Mutating a nanobody against a bacterial DUF4442 domain-containing protein

We start with a nanobody of 116 residues, sitting with all three of its CDR loops against a helix and a neighbouring strand of our target, a bacterial DUF4442 domain-containing protein.

Here is the target: MKTTQTITLSDAQKKFLSQLANPSRFKLFLLSQVPMAFLAGVGLKELNGEQARISVPYRWLNKNPFRSMYFAVMSMAAEISTGTLALLAAHGHRPKVAGIVTGMEASFTKKATKLTTFVCQDGELLREAVEKCMQTQEPVKVRAKTIGTMKDGTEVATFYFEWSFKQKEKR

And here is the starting nanobody: QVQLVESGGGLVQPRGSLRLSCAASGFDIYDARMSWYRQAPGKEREMVSTIYVQIDRINYSDSVKGRFTISRDNAKNTVYLHMNSLKPEDTAVYYCNARFGGRDPWGQGTQVTVSS

Numbering runs sequentially along each chain, with no antibody scheme. On the helix, the binder's R33, Y52 and R99 converge on target E124, while its I55 and R57 lie against target E128. On the strand, the binder's Y30, D31 and Q54 gather around target R143. Every structure and every change in binding we discuss is computed, and none is measured.

1. We begin with Q54V, in CDR2, and predicted affinity falls far below that of the starting design, our current lead. The glutamine rests against target R143 and hydrogen bonds to its backbone. Valine is shorter and its side chain cannot make that bond, which may be why the variant has no reliable placement on the target.

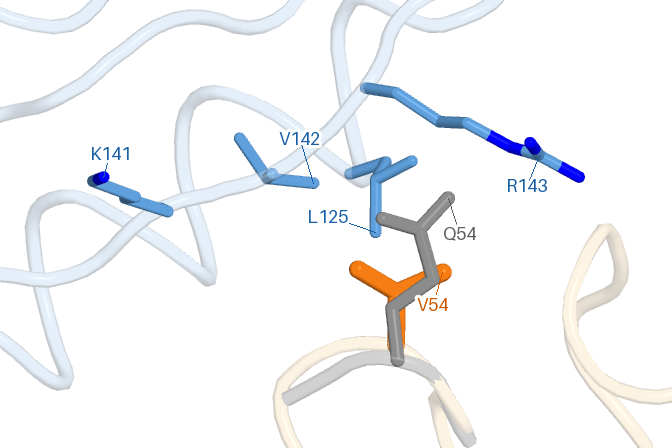
Q54V is laid onto the earlier pose near target V142 and R143, with the old side chain gray, the new one orange and target residues blue. Here and below, any dashes link polar atoms that lie close in one sampled model; the text follows the consensus of the predictions, so the two can differ.

2. Once Q54I is made instead, the modelled interaction is severely undermined. Again no convincing pose emerges. Isoleucine offers more hydrophobic surface than valine, so extra bulk of this kind apparently cannot replace an amide that reaches the backbone of target R143.

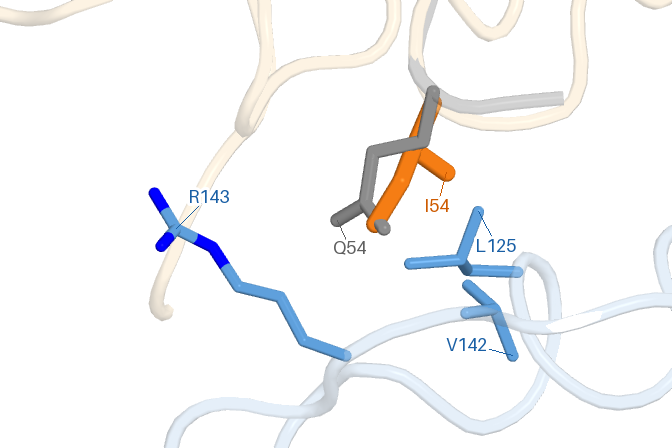
Q54I is laid onto the earlier pose beside target L125, V142 and R143.

3. Swapping in D31G, in CDR1, is expected to leave the binder about as good as the current lead. The salt bridge to target R143 goes, and binder Y30 leaves that arginine too, while binder Q54 gains contact with target V142. The ion pair seems dispensable, as surface pairs competing with water often are. We keep the starting design.

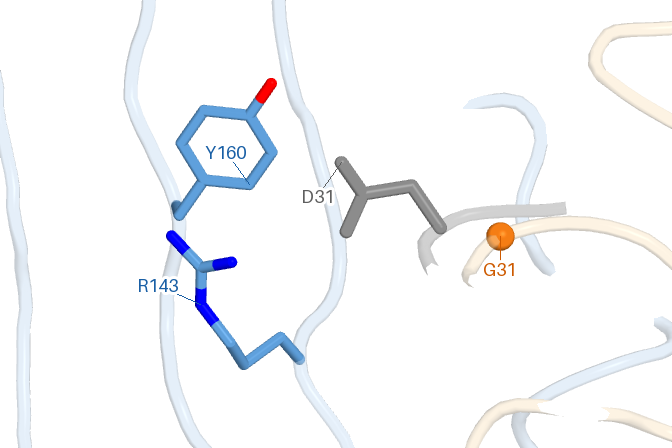
D31G is shown with target R143 and Y160.

4. The double mutant Y30F and R57L is predicted to bind less avidly than the current lead. F30 still lies against target R143. L57, in CDR2, still touches target E128, but gives up the salt bridge to it and the hydrogen bond to target Q135. Those losses are a plausible cause, though we cannot separate the two mutations.

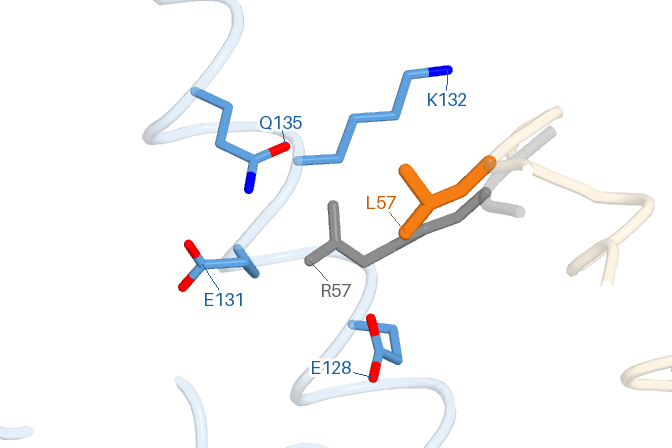
R57L is shown facing target E128, E131, K132 and Q135.

5. The variant with Y30V and R57G is expected to bind less tightly than the current lead. Neither new residue keeps a lasting contact, so position 30 lets go of target R143, position 57 lets go of target E128 and Q135, and the nanobody shifts. Trimming either side chain could be responsible.

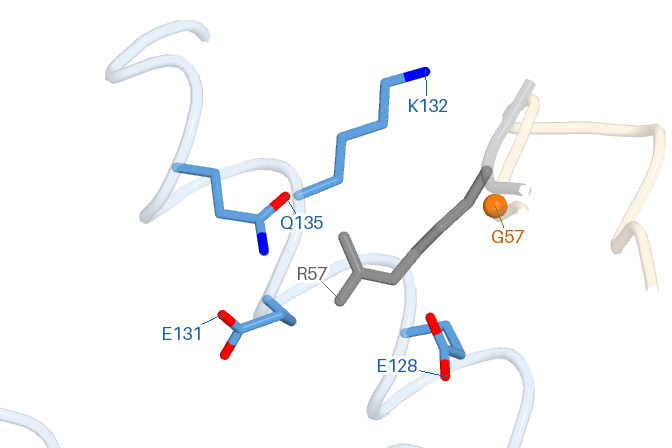
R57G is shown beside target E128, E131, K132 and Q135.

6. Now take N59L, in CDR2, against the current lead: the prediction is stronger binding. Neither asparagine nor leucine touches the target consistently here. Elsewhere, binder Q54 picks up target V142 and binder Y30 leaves target R143, but the same changes accompany D31G without benefit. The contacts do not explain this gain. We carry N59L forward.

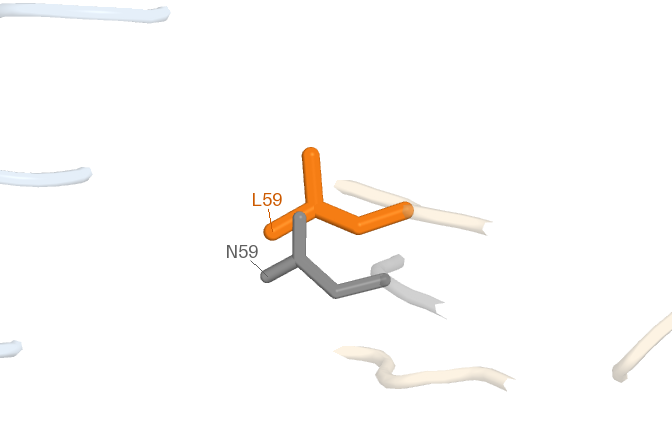
N59L is shown with no target residue close enough to draw.

7. With R33L in CDR1 and R99K in CDR3, predicted affinity is greatly diminished versus the current lead. Both arginines form salt bridges with target E124, and R99 also reaches target E50. The variant cannot be placed with confidence. Leucine removes a charge, and lysine keeps one but offers fewer hydrogen bonds, so either might loosen the hold on this acidic patch.

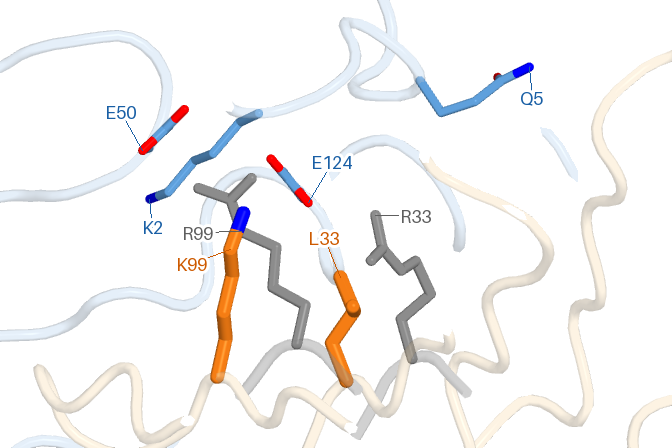
R99K and R33L are shown with target K2, Q5, E50 and E124.

8. Once Y52N is made in CDR2, the interaction is predicted to be badly weakened. Tyrosine lies across target E124 and E128 and hydrogen bonds to E124, whereas asparagine only hydrogen bonds to E128. The nanobody moves, and new contacts, including a salt bridge from binder R33 to target E128, fail to compensate. Asparagine is probably too small to cover this stretch of helix.

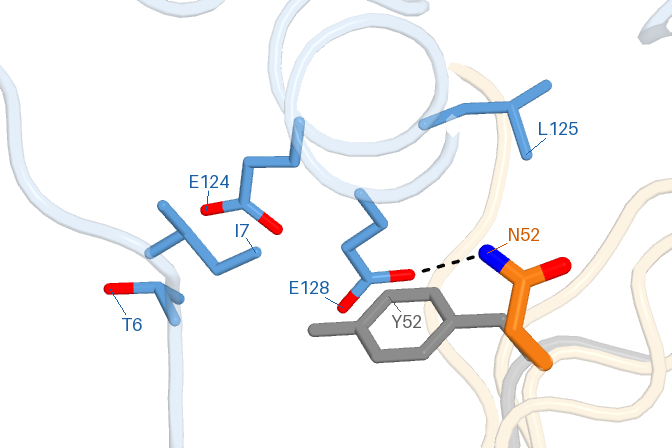
Y52N is shown against target E124, L125 and E128.

9. Swapping in Y52R together with G101Q, in CDR3, is expected to give a stronger binder. R52 lies along target L125 and E128 and forms a salt bridge with E128. Where G101 only grazes target Q121, Q101 makes a backbone hydrogen bond to it and also hydrogen bonds to target D122. The pose shifts, bringing binder R33 and framework Y37 onto target T4 and T3, respectively. This trial alone cannot divide the credit, and both mutations go forward.

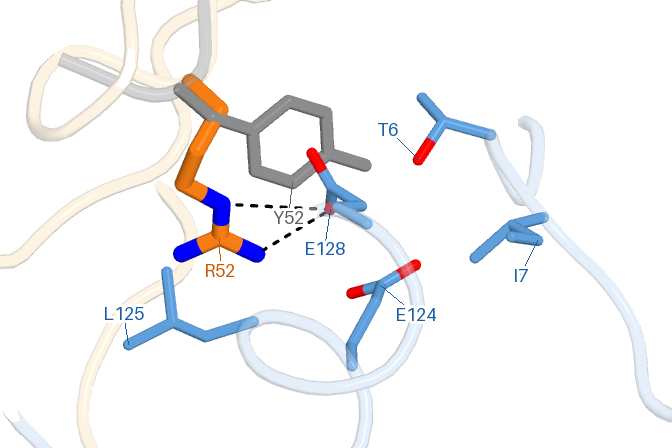
Y52R is shown among target T6, I7, E124, L125 and E128.

10. The R33H mutant is predicted to bind less avidly than the current lead. In this pose R33 hydrogen bonds to target T6 and the backbone of T4, and pairs with target E124, linking the target's N-terminal segment to its helix. Histidine only brushes the surface. It is shorter and mostly uncharged, so it presumably cannot make that link.

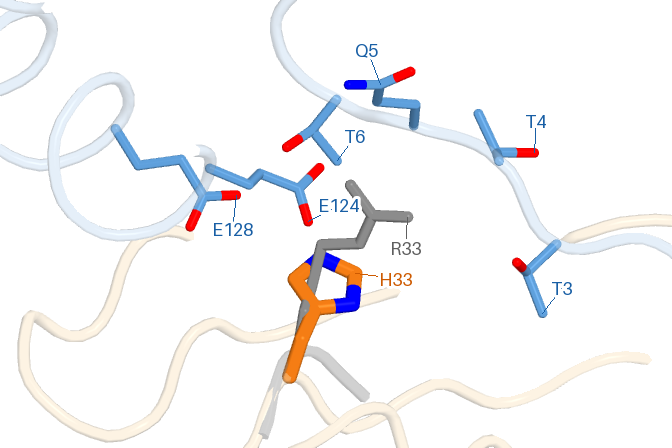
R33H is shown with target T4, T6, E124 and E128.

11. The variant with R33Y and R99H is expected to bind far less avidly than the current lead. The arginines share target E124 and hydrogen bond to the N-terminal threonines, and with rings in their place no dependable pose is found. Losing positive charge beside a glutamate is a reasonable explanation, although each mutation's share is unknown.

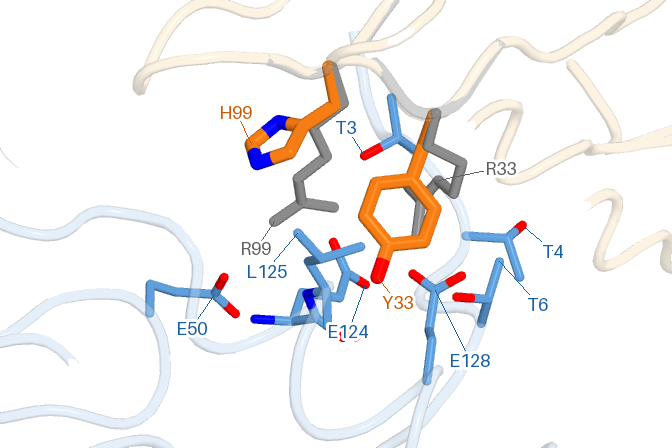
R33Y and R99H are laid onto the earlier pose near target T3, T4, E50 and E124.

12. Next is the reversion Q101G against the current lead: predicted binding is about equivalent. The hydrogen bonds to target Q121 and D122 disappear, leaving a glancing touch on Q121, at no clear cost. That points to Y52R as the source of the gain in trial 9. The current lead stays, with Q101 in place.

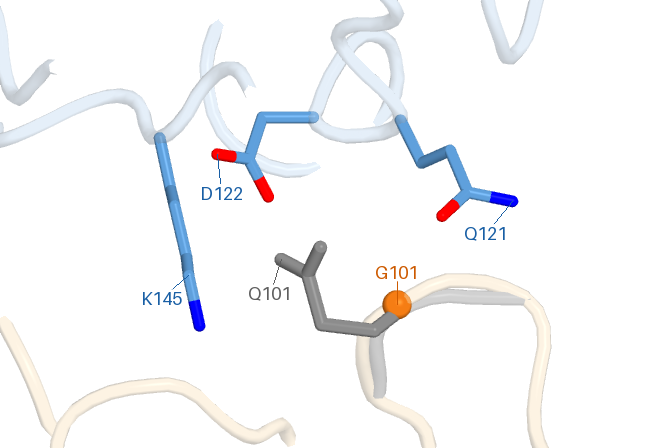
Q101G is shown near target Q121, D122 and K145.

13. For R33T, computed affinity is diminished versus the current lead. Threonine just skims target E128, with none of arginine's bonds to target T4, T6 or E124, and binder I55 loses contact with target A129. As with histidine, polarity alone seems insufficient without length and a positive charge.

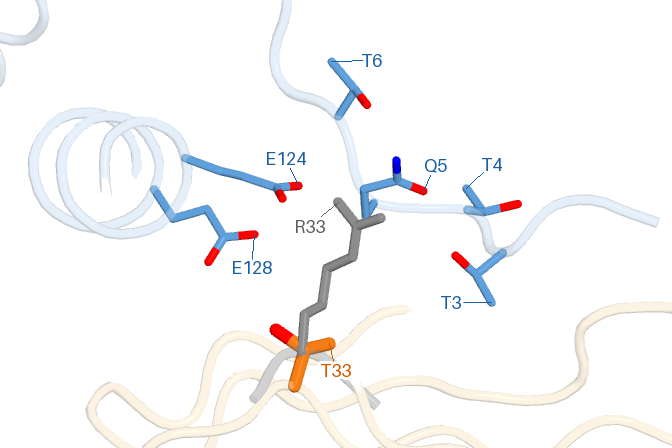
R33T is shown alongside target T4, T6, E124 and E128.

14. Once N97K is made in CDR3, the modelled strength of the interaction is roughly preserved. Asparagine hardly reaches target T3, and lysine finds no stable partner. The nanobody resettles: its Y37 and T50 meet target Q5 and its L59 meets target T4, while its R33 and Y37 give up contacts around target T3 and T4. These exchanges appear to cancel, and we keep N97.

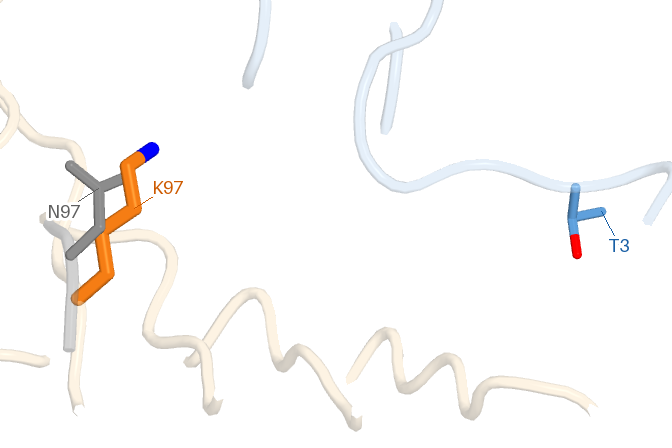
N97K is shown near target T3.

15. Swapping in R52K is predicted to leave a much weaker binder. Arginine sits against target L125 and pairs with target E128, but the lysine variant has no trustworthy pose despite keeping the charge. Since tyrosine serves here and asparagine does poorly, we can infer a preference for a long side chain with a flat, hydrogen-bonding end.

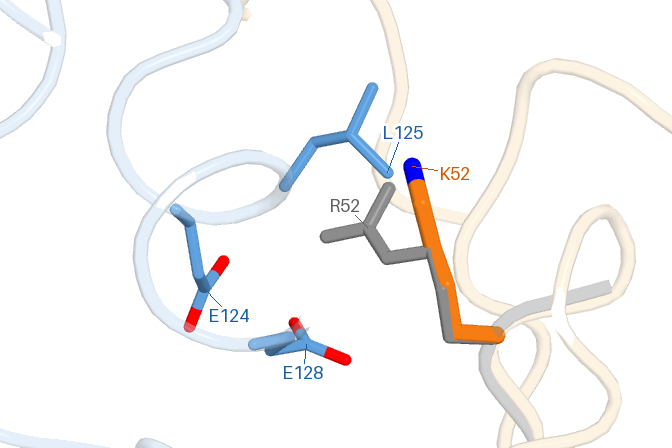
R52K is laid onto the earlier pose beside target E124, L125 and E128.

16. The R57F mutant is predicted to bind more avidly than the current lead. We give up a salt bridge to target E128 and a hydrogen bond to the backbone of target T6. In return, the ring nestles among target I7, E128, E131 and K132, and binder I55 trades its packing against target K132 for V142. Charged residues have hydrocarbon stems, and a broad ring may cover them better than the earlier leucine or glycine, though those come with a second mutation and a different pose. We carry R57F forward.

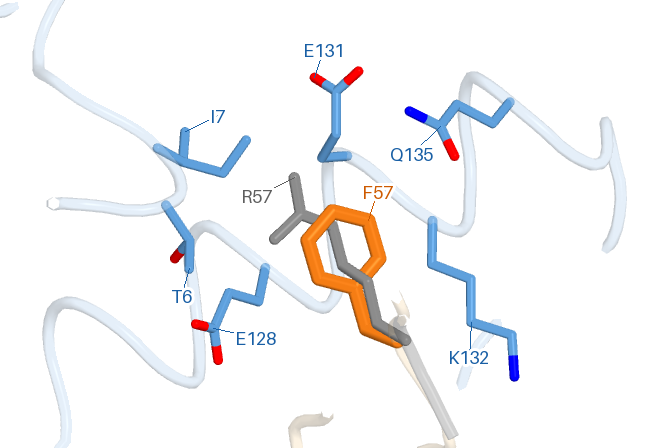
R57F is shown among target I7, E128, E131 and K132.

17. The variant with Q54W and N97Q is expected to bind far less avidly than the current lead. Tryptophan loses the hold on target R143 and merely grazes target K141, while Q97 makes no persistent contact. Salt bridges from binder R33 to target E128 and from binder R99 to target E50 also go. The earlier results at position 54 make Q54W the likelier cause, but it is not tested alone.

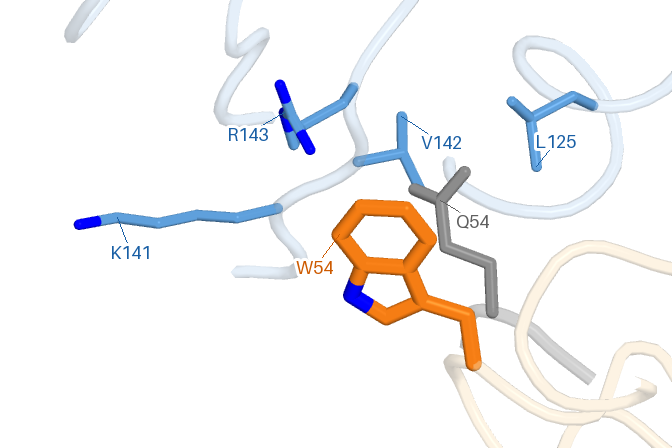
Q54W is shown with target L125, K141, V142 and R143.

So the best design is the one from trial 16, carrying Y52R, R57F, N59L and G101Q. It is predicted to bind far better than the start, and its interface is modelled with confidence.

Here is its sequence: QVQLVESGGGLVQPRGSLRLSCAASGFDIYDARMSWYRQAPGKEREMVSTIRVQIDFILYSDSVKGRFTISRDNAKNTVYLHMNSLKPEDTAVYYCNARFQGRDPWGQGTQVTVSS

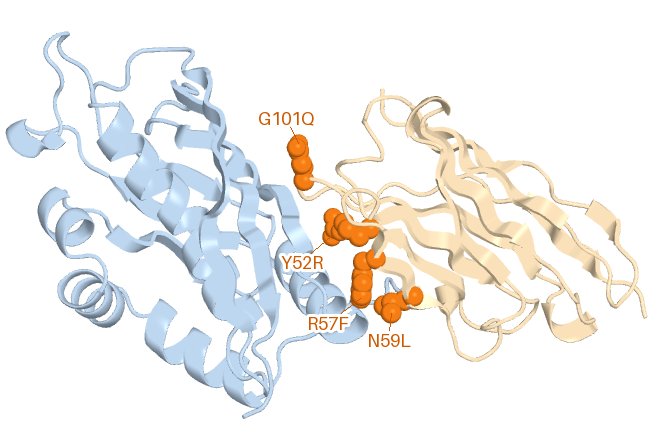
The whole final complex is shown with the target pale blue, the binder pale orange and the side chains that differ from the start as orange spheres.

What, then, does this target want? The predictions favor arginines at binder positions 33, 52 and 99, facing the acidic surface of target E50, E124 and E128. They favor glutamine at 54, where an amide can reach the backbone of target R143. Along the helix they favor hydrophobic cover, with an aromatic ring at 57 near binder I55, which is never itself varied. Leucine at 59 also helps, for unclear reasons, and ends up against target T6. Binder positions 31, 97 and 101 look tolerant of the single mutations tried.

The predictions argue against shortening or neutralizing those arginines, against lysine or asparagine at 52, and against hydrophobic replacements at 54. On this surface, matching the charge appears to pay off when the side chain also has the reach and shape to fit.